User: The target is a DUF6957 domain-containing protein from Pseudomonas.

Target sequence: MSDAINTVTGLLTHAGTPSEGFTGSMEDAVATVHGGQKPFCIVAEWRIIEVDVDEAFRQFLAQDGLSPQIVYASNVLFHSLNKRQRGDWVRTTFMKSFTHGLLFESVNTLYVLMGHGTQVRGTGEAVLSIGR

Starting nanobody, numbered sequentially along the chain: EVQLVESGGGLVRAGGSLRLSCAASLRPLDTNKAAYGWFRQDPGKEREFVAAISIFNSSASYPDSVKGRFTISKDNARNAVYLQMNNLKPEDTAVYYCAVGRSLSSDPASYDYWGQGTQVTVSS

Predicted starting complex, target first:
Amino acid sequence: MSDAINTVTGLLTHAGTPSEGFTGSMEDAVATVHGGQKPFCIVAEWRIIEVDVDEAFRQFLAQDGLSPQIVYASNVLFHSLNKRQRGDWVRTTFMKSFTHGLLFESVNTLYVLMGHGTQVRGTGEAVLSIGR
Amino acid sequence: EVQLVESGGGLVRAGGSLRLSCAASLRPLDTNKAAYGWFRQDPGKEREFVAAISIFNSSASYPDSVKGRFTISKDNARNAVYLQMNNLKPEDTAVYYCAVGRSLSSDPASYDYWGQGTQVTVSS
């Protein structure tokens, strides 16, 4: 049984559940990630998407230390390797860790979630269609 | 960029069984794809949908012509998809193609990568 959002439009516009991110300055956000071990990306206007998967797929991800959450953000503020421009959007890969609702870690990148955001639940098909 | 290689085709008598396998060179998720599919084709005809399965769960889809006789399955760790074909009929004779696509769909246009095909021949 799933109430997961199954369209891209729904994933990006549904009200979702409010979530609080980092309220400091950009400079404070940079200091938080310490720079050096992993590239980082500072984002605003973000949503955490719980991807609707079965237990077998959850265990498949867990073998690599991952869980079925991703972040979509419509406003990249900074990327430490310049792989994104200010104002770009991003959809992350699956979550490796998530610290205090502020620092979302993917395999290759740390994301600092600035200000207010939301949480929603979506199908894997809809998530992979973002940006198409 | 995803290469797909089918195996397991051959000649079988009506009422028999075959298991097709397909290996993908890359994980579908690494190429932003969400589904495996099987299609079949006779010369001079359009490709016919046979089965599809989600990579995220056990959701699968079949046309009425094979429902109850064919079963699609997958192994995400091996980047593999399978088609178990039971109670085979002469009309199942075709080249069978595996495919990887954006969604769980019966429309071949939703699939971006295709294998070269494996022949299945069902004799009377």

Reply: All structures and effects on binding described here are computed predictions, not laboratory measurements.

User: What happens on changing the binder's phenylalanine 56 to leucine, in CDR2?

Reply: Computed binding goes down sharply. In the template, the best design so far, Phe56 rests against the target's Val53, Phe57, Gly124 and Leu128, and its backbone hydrogen-bonds to that of target Asp54. With leucine, no reliable complex is predicted. This greasy patch probably needs the broad, flat ring.

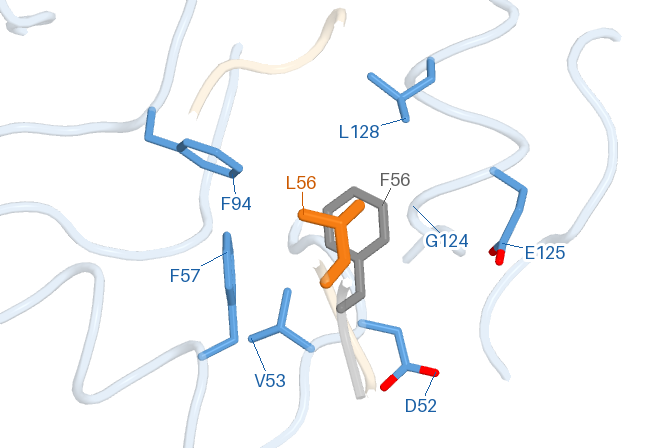
Phenylalanine 56 to leucine near target Val53, Phe57 and Leu128, with the old side chain gray, the new one orange and the target's residues blue. Dashes in these pictures mark polar contacts in a single prediction; only those that persist from model to model count as bonds in the text.

User: And alanine 34 to tyrosine, in CDR1?

Reply: Computed binding goes a long way down. The binder's Ala34 sits against target Glu125, whereas the tyrosine variant has no dependable placement. A spot that suits a methyl group may lack room for a ring.

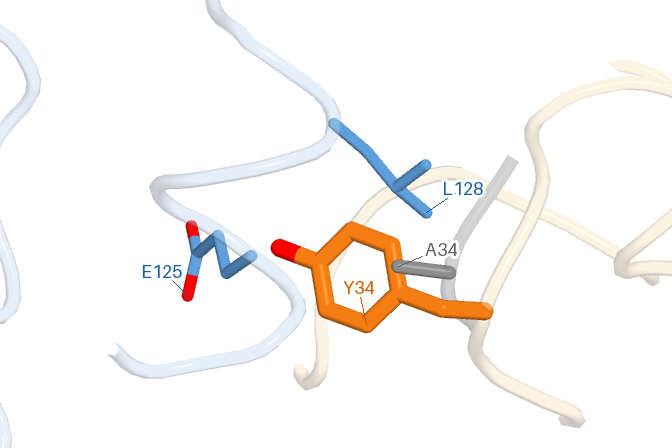
Alanine 34 to tyrosine, beside target Glu125 and Leu128.

User: What about asparagine 32 to phenylalanine, in the same loop?

Reply: Computed binding stays about level, and the template is kept. The binder's Asn32 hydrogen-bonds to target Arg91 and to the backbone of target Leu128, which it also leans on. Phenylalanine instead lies against the target's Arg91 and Arg132. Aromatic rings pair well with arginine, which may offset the lost hydrogen bonds.

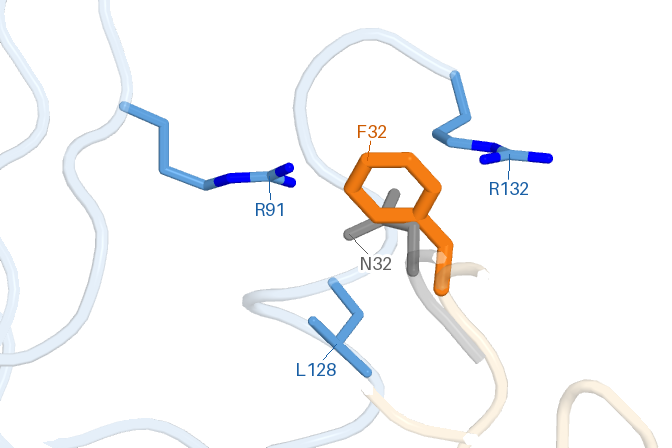
Asparagine 32 to phenylalanine, with target Arg91, Leu128 and Arg132.

User: How does lysine 33 to leucine fare, also in CDR1?

Reply: It sends computed binding down. The binder's Lys33 only grazes target Leu128, yet leucine leaves the pose uncertain. So faint a contact does not explain the loss.

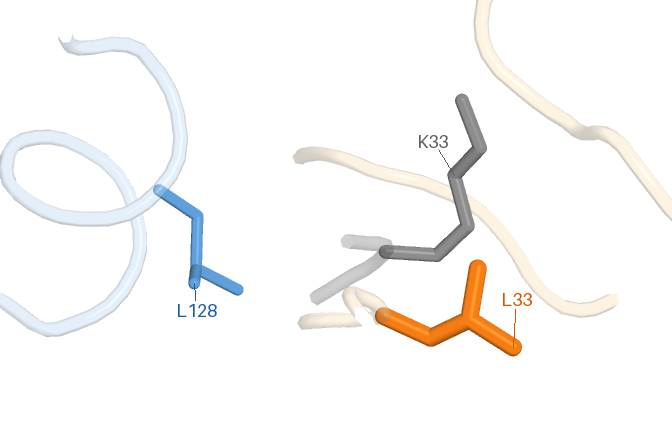
Lysine 33 to leucine, near target Leu128.

User: What does alanine 34 to phenylalanine do?

Reply: Computed binding goes down, though less than with tyrosine. Alanine's fit against target Glu125 again gives way to an unreliable pose. Since the ring costs something with or without a hydroxyl, bulk is the likely problem.

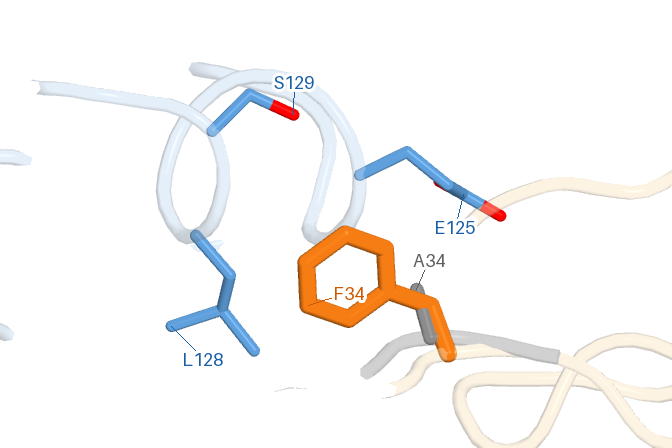
Alanine 34 to phenylalanine, with target Glu125, Leu128 and Ser129.

User: And asparagine 57 to histidine, in CDR2?

Reply: Down goes computed binding, by a wide margin. The binder's Asn57 nestles against target Asp54, and histidine yields no trustworthy complex. Its larger ring may fit poorly where this loop runs close to the target's backbone.

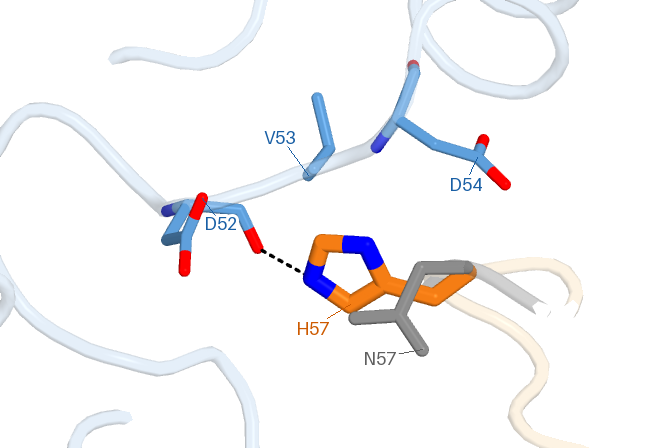
Asparagine 57 to histidine, beside target Asp52, Val53 and Asp54.

User: In CDR3, what comes of serine 103 to threonine?

Reply: Computed binding goes down steeply. The binder's Ser103 just brushes target Glu125, but one added methyl group leaves the docking unresolved. Crowding or a change in loop shape is possible, though the contacts do not show why.

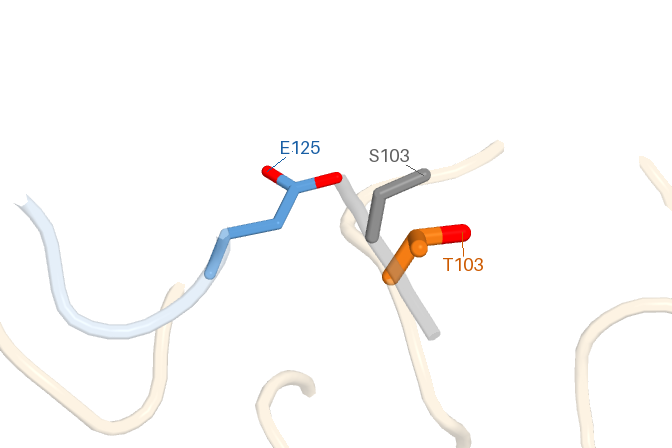
Serine 103 to threonine, near target Glu125.

User: What about phenylalanine 56 to serine?

Reply: That takes computed binding far down, with no convincing pose. A small polar side chain presumably leaves bare the target's Val53, Phe57 and Leu128, which the ring covers in the template.

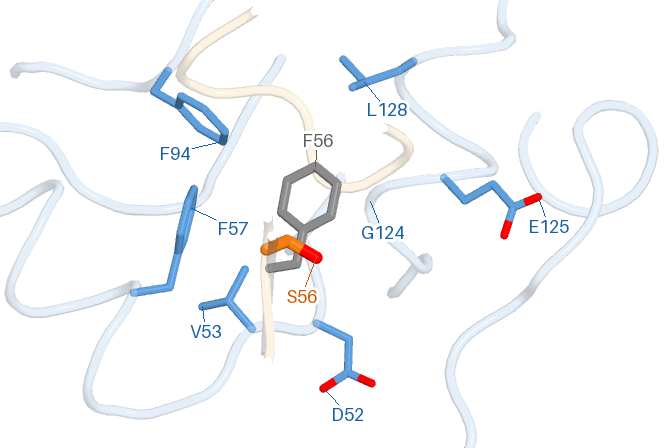
Phenylalanine 56 to serine, laid onto the template's pose, with target Val53, Phe57, Gly124 and Leu128.

User: And asparagine 32 to arginine?

Reply: Computed binding goes down. Asparagine's hydrogen bonds to target Arg91 and the target's Leu128 backbone give way to an uncertain pose. As neutral phenylalanine is tolerated here, the likely trouble is a positive charge near the target's arginines.

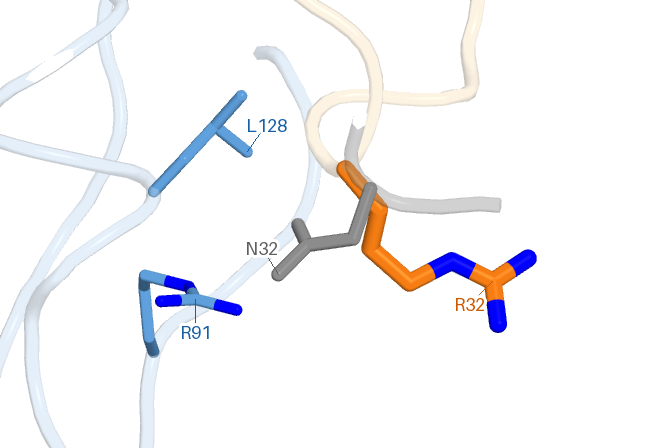
Asparagine 32 to arginine, with target Arg91 and Leu128.

User: How does serine 103 to glutamine turn out?

Reply: Computed binding goes down heavily. Serine's light touch on target Glu125 is replaced by no credible arrangement. Both a branched and a longer polar side chain do badly, suggesting that this position needs to stay small.

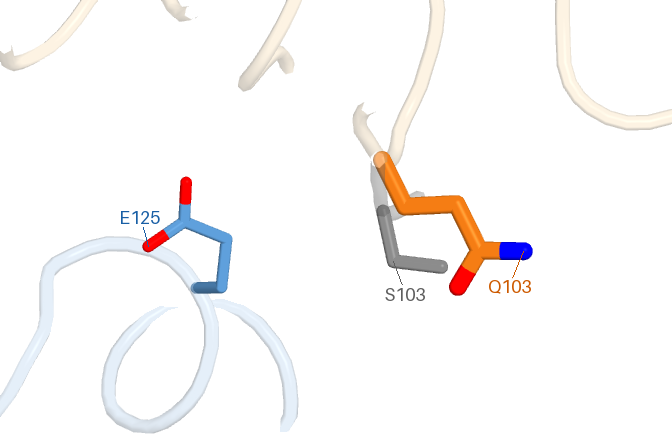
Serine 103 to glutamine, near target Glu125.

User: What is the effect of leucine 29 to methionine, in CDR1?

Reply: Computed binding goes down here. The binder's Leu29 lies against the target's Phe57 and Phe94, while the methionine variant cannot be placed reliably. Methionine is also hydrophobic, but its slender, flexible chain may brace those rings less firmly.

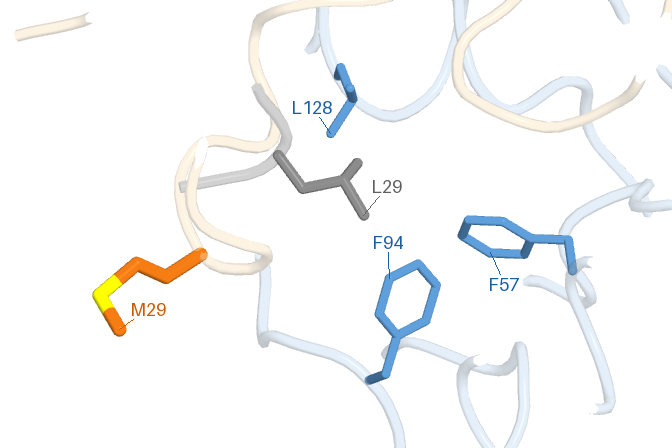
Leucine 29 to methionine, laid onto the template's pose, with target Phe57, Phe94 and Leu128.

User: And lysine 33 to glycine?

Reply: Computed binding goes up sharply, and this variant becomes the template. Lysine skims target Leu128, and glycine skims that residue and target Arg132, too small a difference to explain the gain. Leucine also removes the charge and does worse, so the benefit probably comes from shedding bulk or letting CDR1 bend more freely.

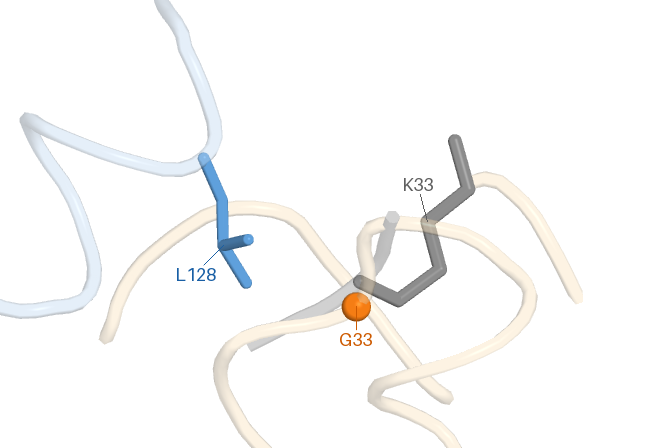
Lysine 33 to glycine, near target Leu128.

User: What does leucine 29 to tyrosine do?

Reply: It moves computed binding up, so Tyr29 joins Gly33 in the template. Leucine touches the target's Phe57 and Phe94. Tyrosine keeps Phe94, trades Phe57 for the target's Phe60, Leu61 and Leu66, and hydrogen-bonds to target Asp64. A rigid ring with a polar tip seems well matched to a hydrophobic patch edged by an acid.

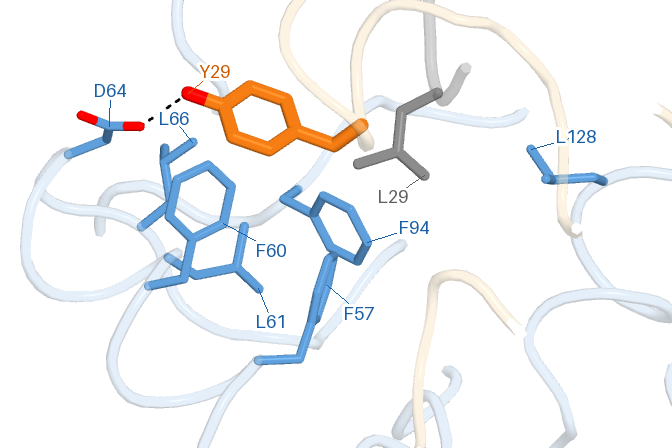
Leucine 29 to tyrosine, among target Phe57, Phe60, Leu61, Asp64, Leu66 and Phe94.

User: How about serine 58 to proline, in CDR2?

Reply: Computed binding goes far down. The binder's Ser58 hydrogen-bonds through its backbone to target Asp54, and the proline variant has no settled pose. Proline lacks a backbone amide hydrogen and restricts the loop's shape, either of which could break that link.

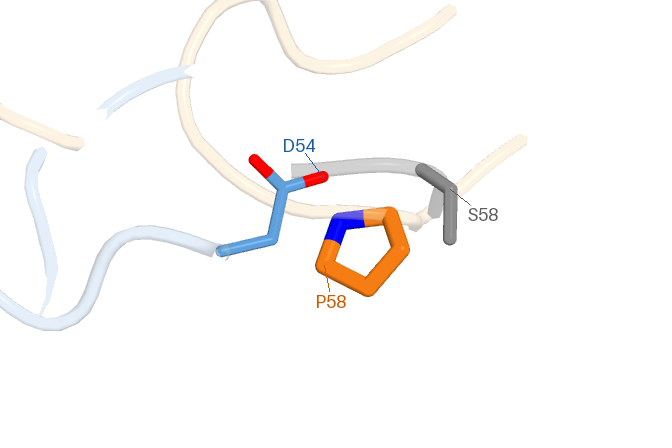
Serine 58 to proline, laid onto the template's pose, beside target Asp54.

User: And aspartate 30 to asparagine, in CDR1?

Reply: Computed binding goes up, and the template takes on Asn30. Neither residue makes a lasting contact with the target, so the contacts offer no explanation. Removing the negative charge might act indirectly, through the loop's shape or longer-range electrostatics.

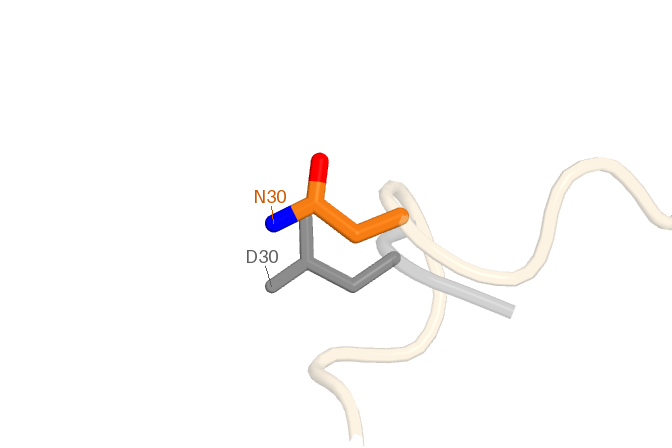
Aspartate 30 to asparagine, with no target residue close enough to be drawn.

User: What follows from arginine 102 to lysine, in CDR3?

Reply: The substitution brings computed binding down. Both side chains lie against target Arg132 despite sharing its charge, but the binder's CDR1 contacts shift. Tyr29 loses target Leu61 and its hydrogen bond to target Asp64, and Pro28 leaves target Phe60. In exchange, Tyr29 meets target Phe57 and Asn32 rests on target Arg132. Arginine's flat end can stack on another arginine, which may hold the binder at a better angle.

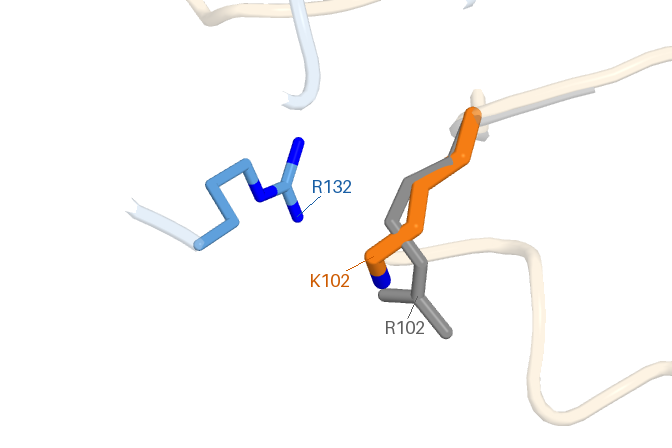
Arginine 102 to lysine, beside target Arg132.

User: And phenylalanine 56 to isoleucine?

Reply: Computed binding goes down a great deal. The ring's seat on the target's Val53, Phe57, Gly124 and Leu128 gives way to an unreliable pose. Together with leucine and serine, this suggests that the site needs aromatic size and shape, beyond simple greasiness.

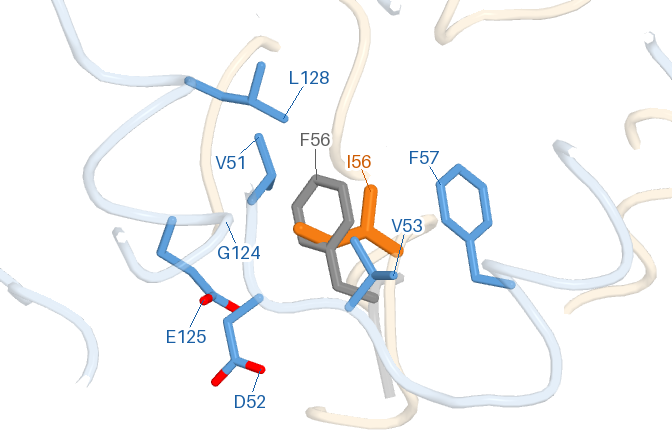
Phenylalanine 56 to isoleucine, with target Val53, Phe57, Gly124 and Leu128.

User: What does serine 58 to proline do now that the template carries Asn30?

Reply: Once more, computed binding goes far down, and no dependable complex forms. The change in CDR1 apparently cannot make up for disturbing serine's backbone hydrogen bond to target Asp54.

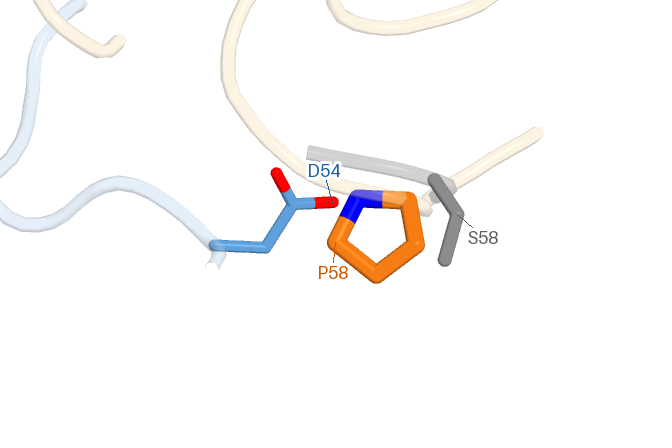
Serine 58 to proline, laid onto the Asn30 template's pose, beside target Asp54.

User: Which design is best overall?

Reply: It is the template combining lysine 33 to glycine, leucine 29 to tyrosine and aspartate 30 to asparagine. Its computed binding is far above that of the start, and its interface is predicted with confidence.

Final sequence: EVQLVESGGGLVRAGGSLRLSCAASLRPYNTNGAAYGWFRQDPGKEREFVAAISIFNSSASYPDSVKGRFTISKDNARNAVYLQMNNLKPEDTAVYYCAVGRSLSSDPASYDYWGQGTQVTVSS

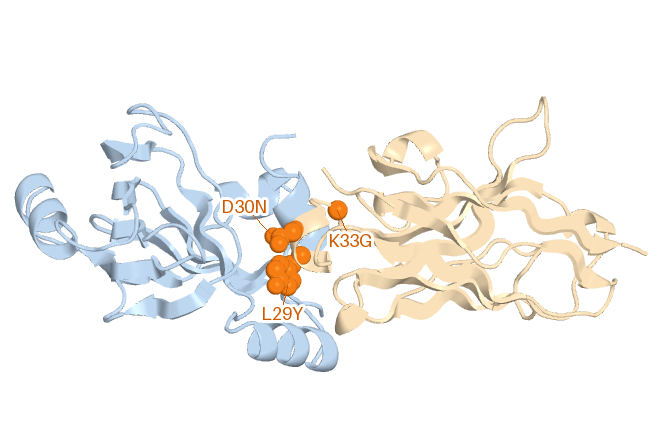
The whole final complex, with the target pale blue, the binder pale orange and the side chains that differ from the start as orange spheres.

User: What does this target want from a binder?

Reply: The predictions favor aromatic anchors in CDR1 and CDR2. The binder's Phe56 covers the target's Val53, Phe57, Gly124 and Leu128, while Tyr29 lies among the target's Phe60, Leu61, Leu66 and Phe94 and hydrogen-bonds to target Asp64. Nearby, binder Arg27 forms a salt bridge with that aspartate, and binder Pro28 and framework Asn76 touch target Phe60.

Around the anchors, they favor keeping binder Asn57 and Ser58 against target Asp54, a neutral residue at binder position 32 facing the target's Arg91 and Arg132, and arginine over lysine at binder position 102. Small residues do best at binder positions 33, 34 and 103, namely glycine, alanine and serine, and asparagine is preferred to aspartate at 30.

In the binder, they argue against leucine, isoleucine or serine at 56, methionine at 29, arginine at 32, histidine at 57 and proline at 58, and against added bulk at 34 or 103, beside the target's Glu125.